A nanobody against Csm2, one design at a time

The binder covers a mostly helical surface of Csm2, a CRISPR system protein from Enterococcus italicus. The patch mixes aromatic, aliphatic and charged side chains and runs into the loop at the end of the chain.

The target sequence is: MELAKTKTGEMIDLNFARKVVEENKRVKDNRGRQEIVLFNGLTTSKLRNLLELINHVYTKVYNSDDTTLSEDVRDELEYLKVKFAYESGREPAVRTFIEKTYVDKLVDVVLKKNTKKIFLDYCKYFEALVAYAKFYRMGD

The starting nanobody is: QLQLVESGGGLVQAGGSMRLSCAASGSLSGYITGWHRQAPGKQRELVAAILDDATKYDDSVKGRFTISRDNTKNTVYLQMNSLKVEDTAVYYCARIGGPFDGQDYWGQGTQVTVSS

The two are predicted to dock like this:
């Protein structure tokens, strides 16, 4: 998986997905209970809402026999960037998540390379982010 | 449908050791897997979880229990040392659903009884 590099030259891959979640994890004491806070307050509900935006496009591409992205899929990916910007404006925790993980900027990489493979790699990256976020919250 | 089968439970003296195994009929790679336990009259609680090489433990078992996984055998393990009577419970293996496969899978459970 070779999606892109960060500004510091780090590859954005499945190892980066783990690292960025770990780096944005904080332990908070709430009345004697240890609680995990991710991305300054990103809730499971908010993360699931972001995933739902991608899942629609994922189903179309996964079921396609084409090795490139259709115009319909490309239009939906352009609109996905608009949806990310909207959610970032509404919720500081969502903005932090999008900025730290590059999930909005990686859409531009997918559109530029225009392949089914790179889109599915983007989805695997997002899936890893969700898996690690869930993992670190298990058991509080 | 994925099947999970626990083994290795039984009766053990306090201070003793026991190893639980959970064999999966399919891949565990990329999924959170782990062990939960339920004592009589209590809610099921997380004991340990593993994702890739990351591990997480309940505070009550840290330093005594070790979770591990063998991907070539699709098996997850729980090594339990320095067992206490309070560790008595039914232990369940689980594979937690992912974003695109939301189904959680649970084993039938294995009884662990720690006698004083």
């Amino acid at each position: 998986m070779e999606l892109a590099k960060t500004k510091t030259g780090e590859m954005i891959d499945l190892n980066f997905a783990r690292k960025v979640v770990e780096e944005n994890k904080r332990v908070k004491d709430n009345r004697g209970r240890q609680e995990i806070v991710l991305f300054n307050g990103l809730t499971t509900s908010k993360l699931r809402n972001l995933l739902e935006l991608i899942n629609h496009v994922y189903t179309k591409v996964y079921n396609s026999d084409d090795t490139t992205l259709s115009e319909d899929v490309r239009d939906e990916l352009e609109y996905l960037k608009v949806k990310f910007a909207y959610e970032s404006g509404r919720e500081p925790a969502v903005r932090t998540f999008i900025e730290k993980t590059y999930v909005d900027k990686l859409v531009d990489v997918v559109l530029k390379k225009n392949t089914k493979k790179i889109f599915l790699d983007y989805c695997k990256y997002f899936e890893a982010l969700v898996a690690y976020a869930k993992f670190y919250r298990m058991g509080d | 449908q994925l099947q999970l089968v626990e083994s290795g439970g039984g009766l053990v003296q306090a201070g003793g050791s026991m190893r639980l195994s959970c064999a999966a009929s399919g891949s565990l790679s990329g999924y959170i897997t782990g062990w939960h336990r339920q004592a009589p009259g209590k809610q099921r609680e997380l004991v340990a979880a593993i994702l890739d090489d990351a591990t997480k433990y309940d505070d009550s078992v840290k330093g005594r229990f070790t979770i591990s996984r063998d991907n070539t055998k699709n098996t997850v393990y729980l090594q339990m040392n320095s067992l206490k009577v309070e560790d008595t419970a039914v232990y369940y293996c689980a594979r937690i659903g992912g974003p695109f496969d939301g189904q959680d899978y649970w084993g039938q459970g294995t009884q662990v009884t720690v006698s004083s």

All structures and changes in binding described here are computed predictions, not measurements. Each design is compared with the baseline, the best design so far, and its substitutions are kept only if it ranks higher. Substitutions are always in the binder.

Q: What does I32V do in CDR1, where isoleucine rests against target K134, F135 and M138?

A: Predicted binding is unchanged, so I32 stays. Valine keeps target F135 and M138 and trades K134 for A131, suggesting that a slightly smaller hydrophobic side chain serves about equally well.

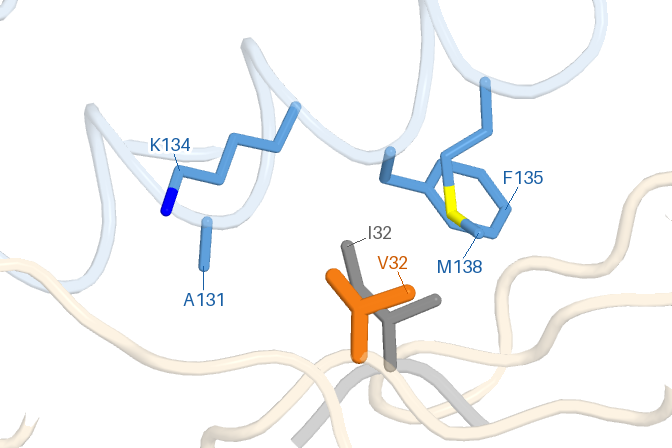
I32V is shown with the old side chain in gray, the new one in orange, and target A131, K134, F135 and M138 in blue. These views use one predicted model apiece and draw its polar contacts as dashes; the text follows the consensus of the predictions, so the two can differ.

Q: What about I50V with G97Y? In CDR2, I50 only grazes target F135, while in CDR3 the G97 backbone hydrogen-bonds to target K134.

A: The design ranks level with the baseline and is set aside. V50 remains peripheral, and Y97 hydrogen-bonds to target R48 in place of K134, which may be an even exchange.

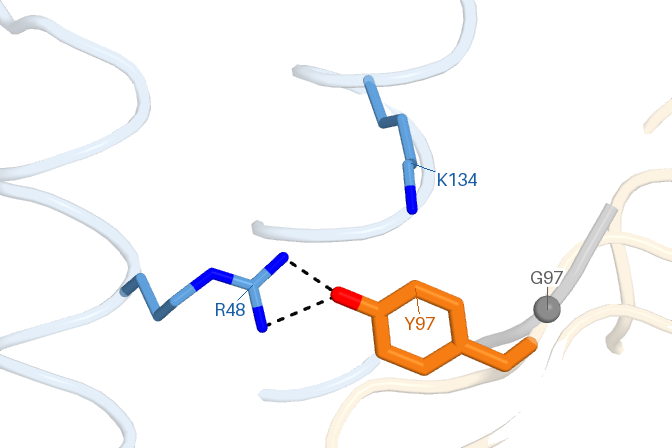
G97Y is shown with target R48 and K134.

Q: How does I50M fare with A54Y? Both are in CDR2, where I50 brushes target F135 and A54 lies against it.

A: Predicted binding stays about the same, and neither is kept. M50 still hardly reaches the target. Y54 retains target F135 and both touches and hydrogen-bonds to R18, but binder D53 loses its salt bridge to that arginine, perhaps cancelling the gain.

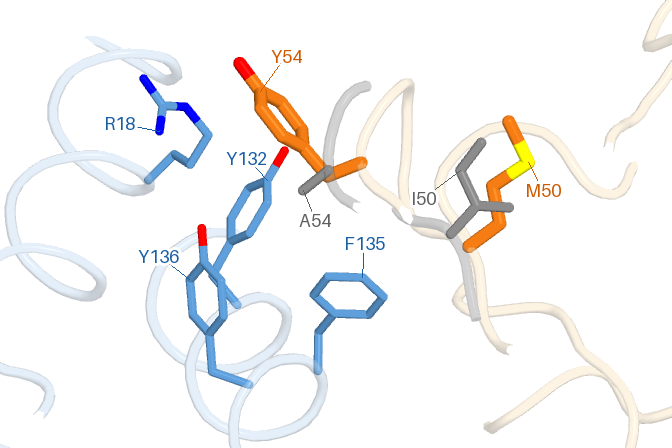
A54Y and I50M are shown with target R18, Y132, F135 and Y136.

Q: What follows from D52E, which lengthens a CDR2 side chain that hydrogen-bonds to target Y132?

A: Predicted binding is improved, and this becomes the baseline. The contacts do not explain why: E52 only skims target Y132, binder D53 loses its salt bridge to target R18, and binder I96 loses contact with target M138.

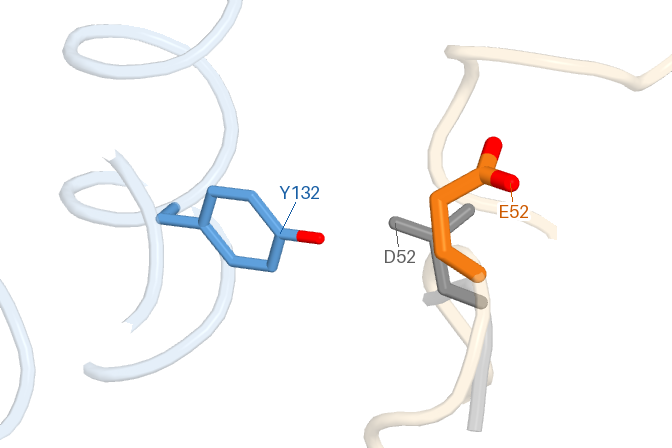
D52E is shown with target Y132.

Q: What happens with I32S, A49I and G97R together? I32 touches target K134, F135 and M138, A49 in CDR2 sits against F135 and M138, and G97 now just grazes K134.

A: The design ranks far lower and is dropped. It cannot be placed on the target with confidence, so its contacts are unknown. Serine may remove hydrophobic cover, isoleucine may crowd the site, or arginine may be repelled by target K134, but no single cause is isolated.

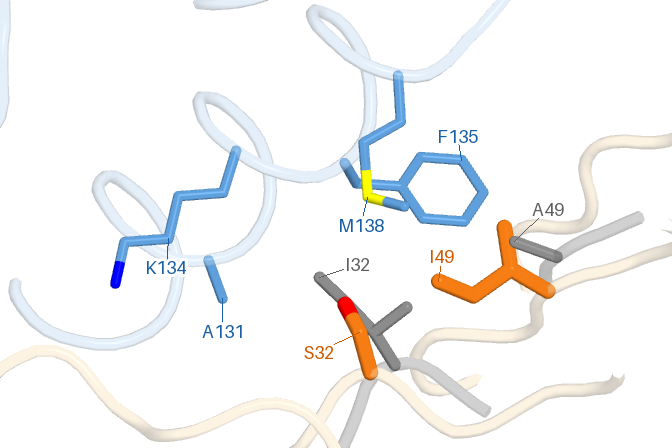
I32S and A49I are shown with target A131, K134, F135 and M138.

Q: What comes of pairing A54L with G102P? A54 touches target F135, while G102 in CDR3 has no lasting contact with the target.

A: Predicted binding is unchanged, and the baseline stands. L54 spreads across target R18, Y132, F135 and Y136, and binder D53 regains its salt bridge. Losses elsewhere may offset this, as binder A49 leaves target F135 and binder F100 leaves target L51 and N55.

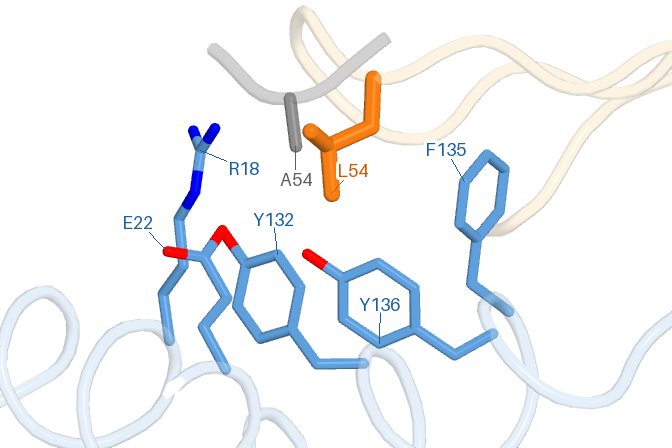
A54L is shown with target R18, E22, Y132, F135 and Y136.

Q: And A49L alone, enlarging the alanine that meets target F135 and M138?

A: The ranking holds steady, so A49 remains. Leucine touches the same residues, while target M138 gains contact with binder I96 and loses it with framework L46. Position 49 seems to tolerate this extra bulk without profiting from it.

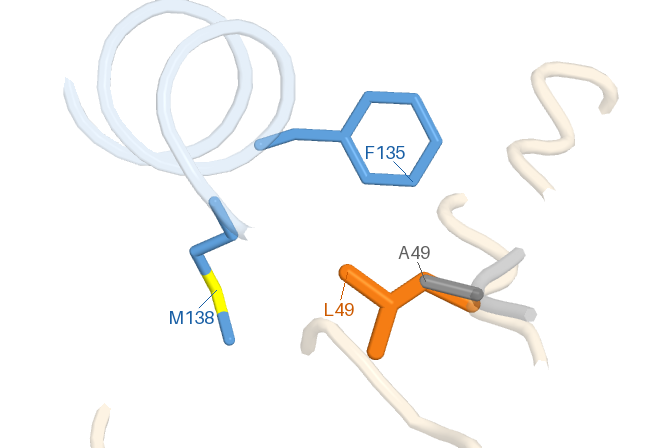
A49L is shown with target F135 and M138.

Q: What do A54V and I96V do, given that A54 lies against target F135 and I96, in CDR3, against target K134?

A: They leave predicted binding about where it is and are not carried forward. V54 adds target Y132 and V96 keeps target K134, while binder A49 loses target F135. These modest changes in size appear mainly to redistribute the packing.

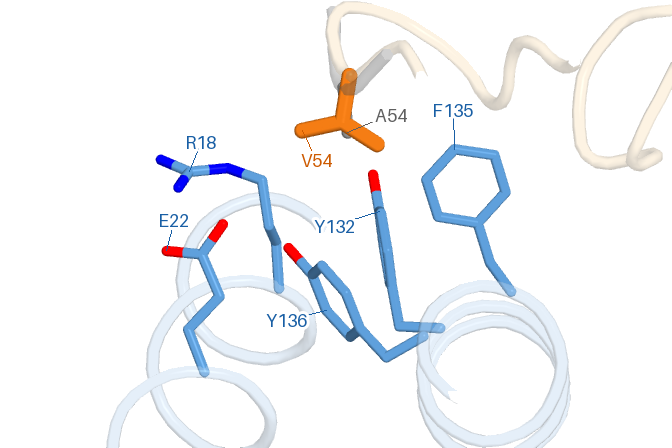
A54V is shown with target R18, E22, Y132, F135 and Y136.

Q: How do L51F, I96L and P99A fare together? Binder L51, in CDR2, contacts target A131, Y132 and F135. I96 meets target K134, and P99, in CDR3, touches the target's own L51, E127 and V130.

A: This design ranks higher, and all three join E52 in the baseline. F51 sets an aromatic ring against the same partners, L96 adds target M138, and A99 keeps proline's contacts while its backbone hydrogen-bonds to target E127. Alanine has the backbone NH that proline lacks, and phenylalanine may suit its aromatic neighbours, but the credit cannot be divided.

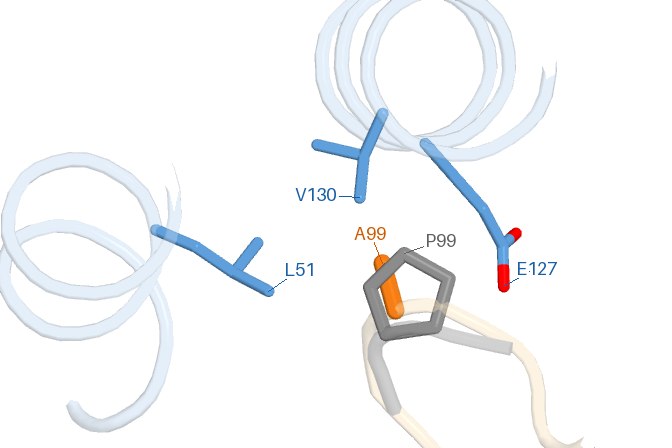
P99A is shown with target L51, E127 and V130.

Q: What do A54L and G102P do on this baseline, where A54 still touches target F135 and G102 has no stable partner on the target?

A: Predicted binding is improved, and both are kept. L54 again reaches target R18, Y132, F135 and Y136, while P102 stays clear of steady contact. This time binder E52 gains a hydrogen bond to target Y132 and binder F100 loses nothing, although binder I32 and A49 shed some packing. The pair's value apparently depends on the surrounding residues.

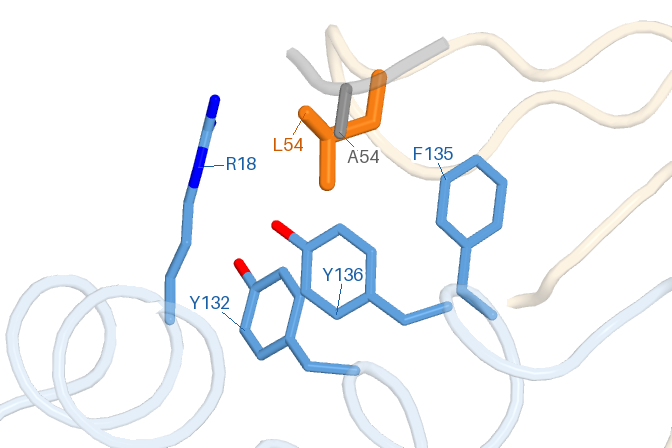
A54L is shown with target R18, Y132, F135 and Y136.

Q: What is the effect of L96V, A99V and P102G? L96 touches target K134 and M138, A99 meets target L51, E127 and V130, and P102 makes no regular contact.

A: Predicted binding is reduced, so the baseline stays. V99 keeps alanine's contacts, including the backbone hydrogen bond, but V96 loses target K134, and binder D101 comes close to the like-charged target E127. Glycine may loosen the loop and allow that approach, although its effect is not isolated.

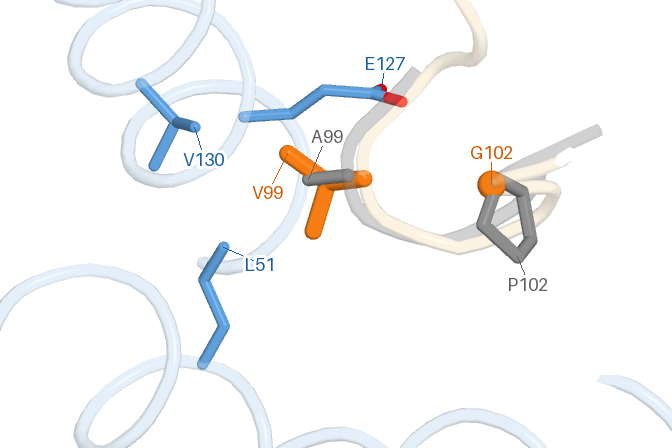
A99V and P102G are shown with target L51, E127 and V130.

Q: What if L96V and A99V, replacing the same residues, come instead with L54E? L54 lies across target R18, Y132, F135 and Y136.

A: The design ranks alongside the baseline and is not adopted. E54 touches target F135 and hydrogen-bonds to Y136, V96 barely reaches the target, and V99 again keeps alanine's contacts. Leucine thus seems dispensable at 54. Since both valines are tolerated here, P102G is a plausible cause of the previous decline, unless E54 is compensating for them.

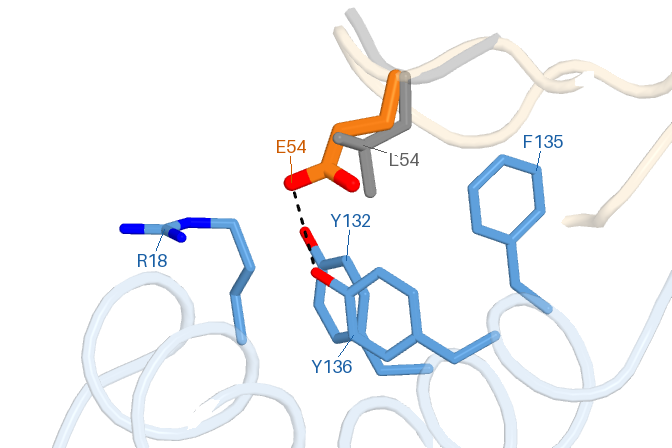
L54E is shown with target R18, Y132, F135 and Y136.

Q: What does G98L do in CDR3, where glycine scarcely touches target E127?

A: It ranks higher and enters the baseline. L98 rests against target E127, binder E52 gains a salt bridge to target R18, and binder L46 reaches target G139, although binder L54 loses target Y136. Leucine probably fills unused space along the glutamate's carbon chain, and may also shift how the binder sits.

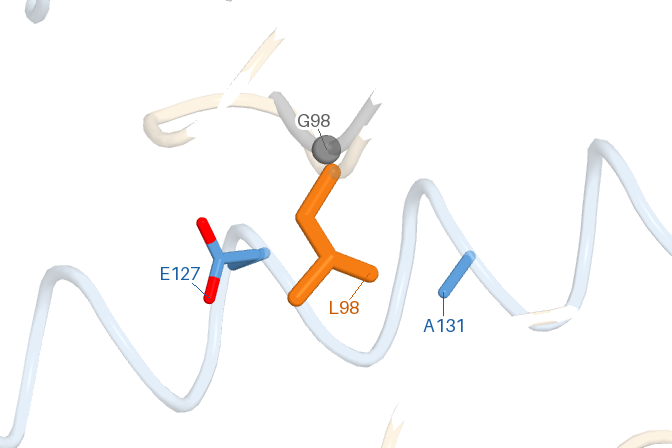
G98L is shown with target E127 and A131.

Q: What about I50L, F51I and K56L, all in CDR2? I50 grazes target F135, and F51 contacts target A131, Y132 and F135. K56 lies on target F135 and M138 and hydrogen-bonds to the backbone of Y136 and M138.

A: Predicted binding is greatly reduced, and the design is discarded. No reliable bound arrangement emerges. Leucine cannot make lysine's side-chain hydrogen bonds, and isoleucine lacks phenylalanine's flat ring. Either loss could matter, and a contribution from I50L cannot be excluded.

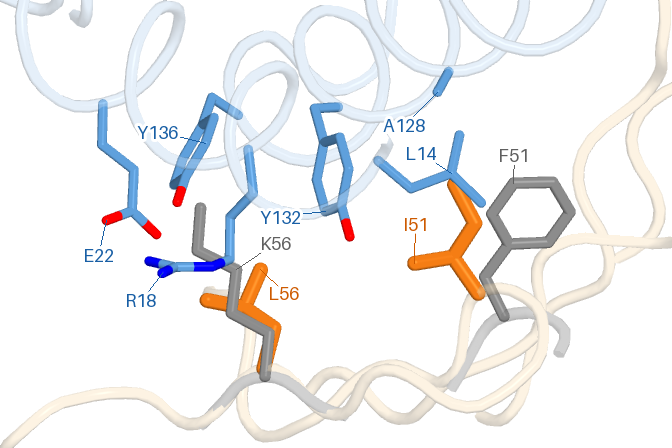
K56L and F51I are shown with target L14, R18, E22, A128, Y132 and Y136, with the old binder laid onto the new pose.

Q: How do L96P and Q103R fare in CDR3? L96 contacts target K134 and M138, while Q103 has no consistent target contact.

A: Predicted binding is unchanged, and neither is kept. P96 only brushes those residues, and R103 finds no steady partner. New hydrogen bonds, from binder K56 to the target F135 backbone and from the binder A99 backbone to target E127, may make up for the lost packing.

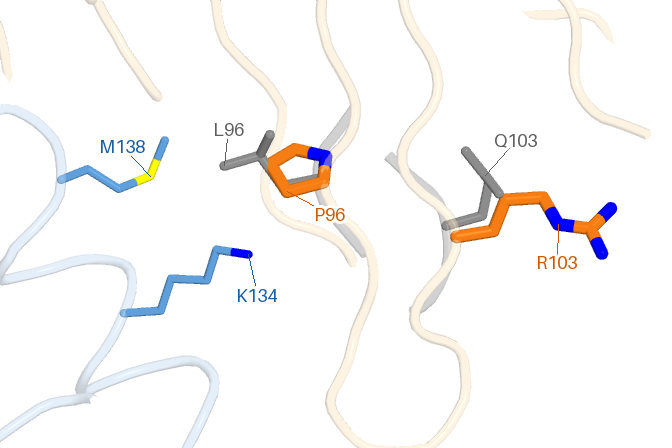
L96P and Q103R are shown with target K134 and M138.

The best design overall is the baseline reached with G98L. It carries L51F, D52E, A54L, I96L, G98L, P99A and G102P, ranks far higher than the start, and has a confidently predicted interface.

Its sequence is: QLQLVESGGGLVQAGGSMRLSCAASGSLSGYITGWHRQAPGKQRELVAAIFEDLTKYDDSVKGRFTISRDNTKNTVYLQMNSLKVEDTAVYYCARLGLAFDPQDYWGQGTQVTVSS

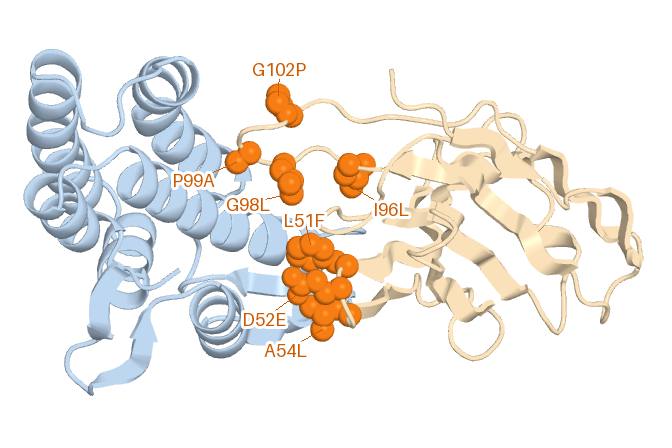
The whole final complex is shown with the target in pale blue, the binder in pale orange, and side chains that differ from the start as orange spheres.

The predictions favor hydrophobic cover over target A131, Y132, F135 and M138, supplied by binder I32, L46, A49, F51, L54 and L96. There is some latitude in size at 32, 49, 54 and 96. Around this core, they favor acidic side chains at binder 52 and 53 facing target R18, and retaining K56, which reaches the target backbone.

Near target E127, they favor leucine over glycine at binder 98. Beside it, the best design has a small alanine at 99, an aromatic F100 against target I54, N55 and Y58, and a proline at 102 that may steady the loop.

The predictions argue against bringing a negative charge close to target E127. They also argue against combining a polar residue at binder 32 with bulkier ones at 49 and 97, or removing the ring at 51 together with the lysine at 56. Each of these cautions rests on a design with several substitutions.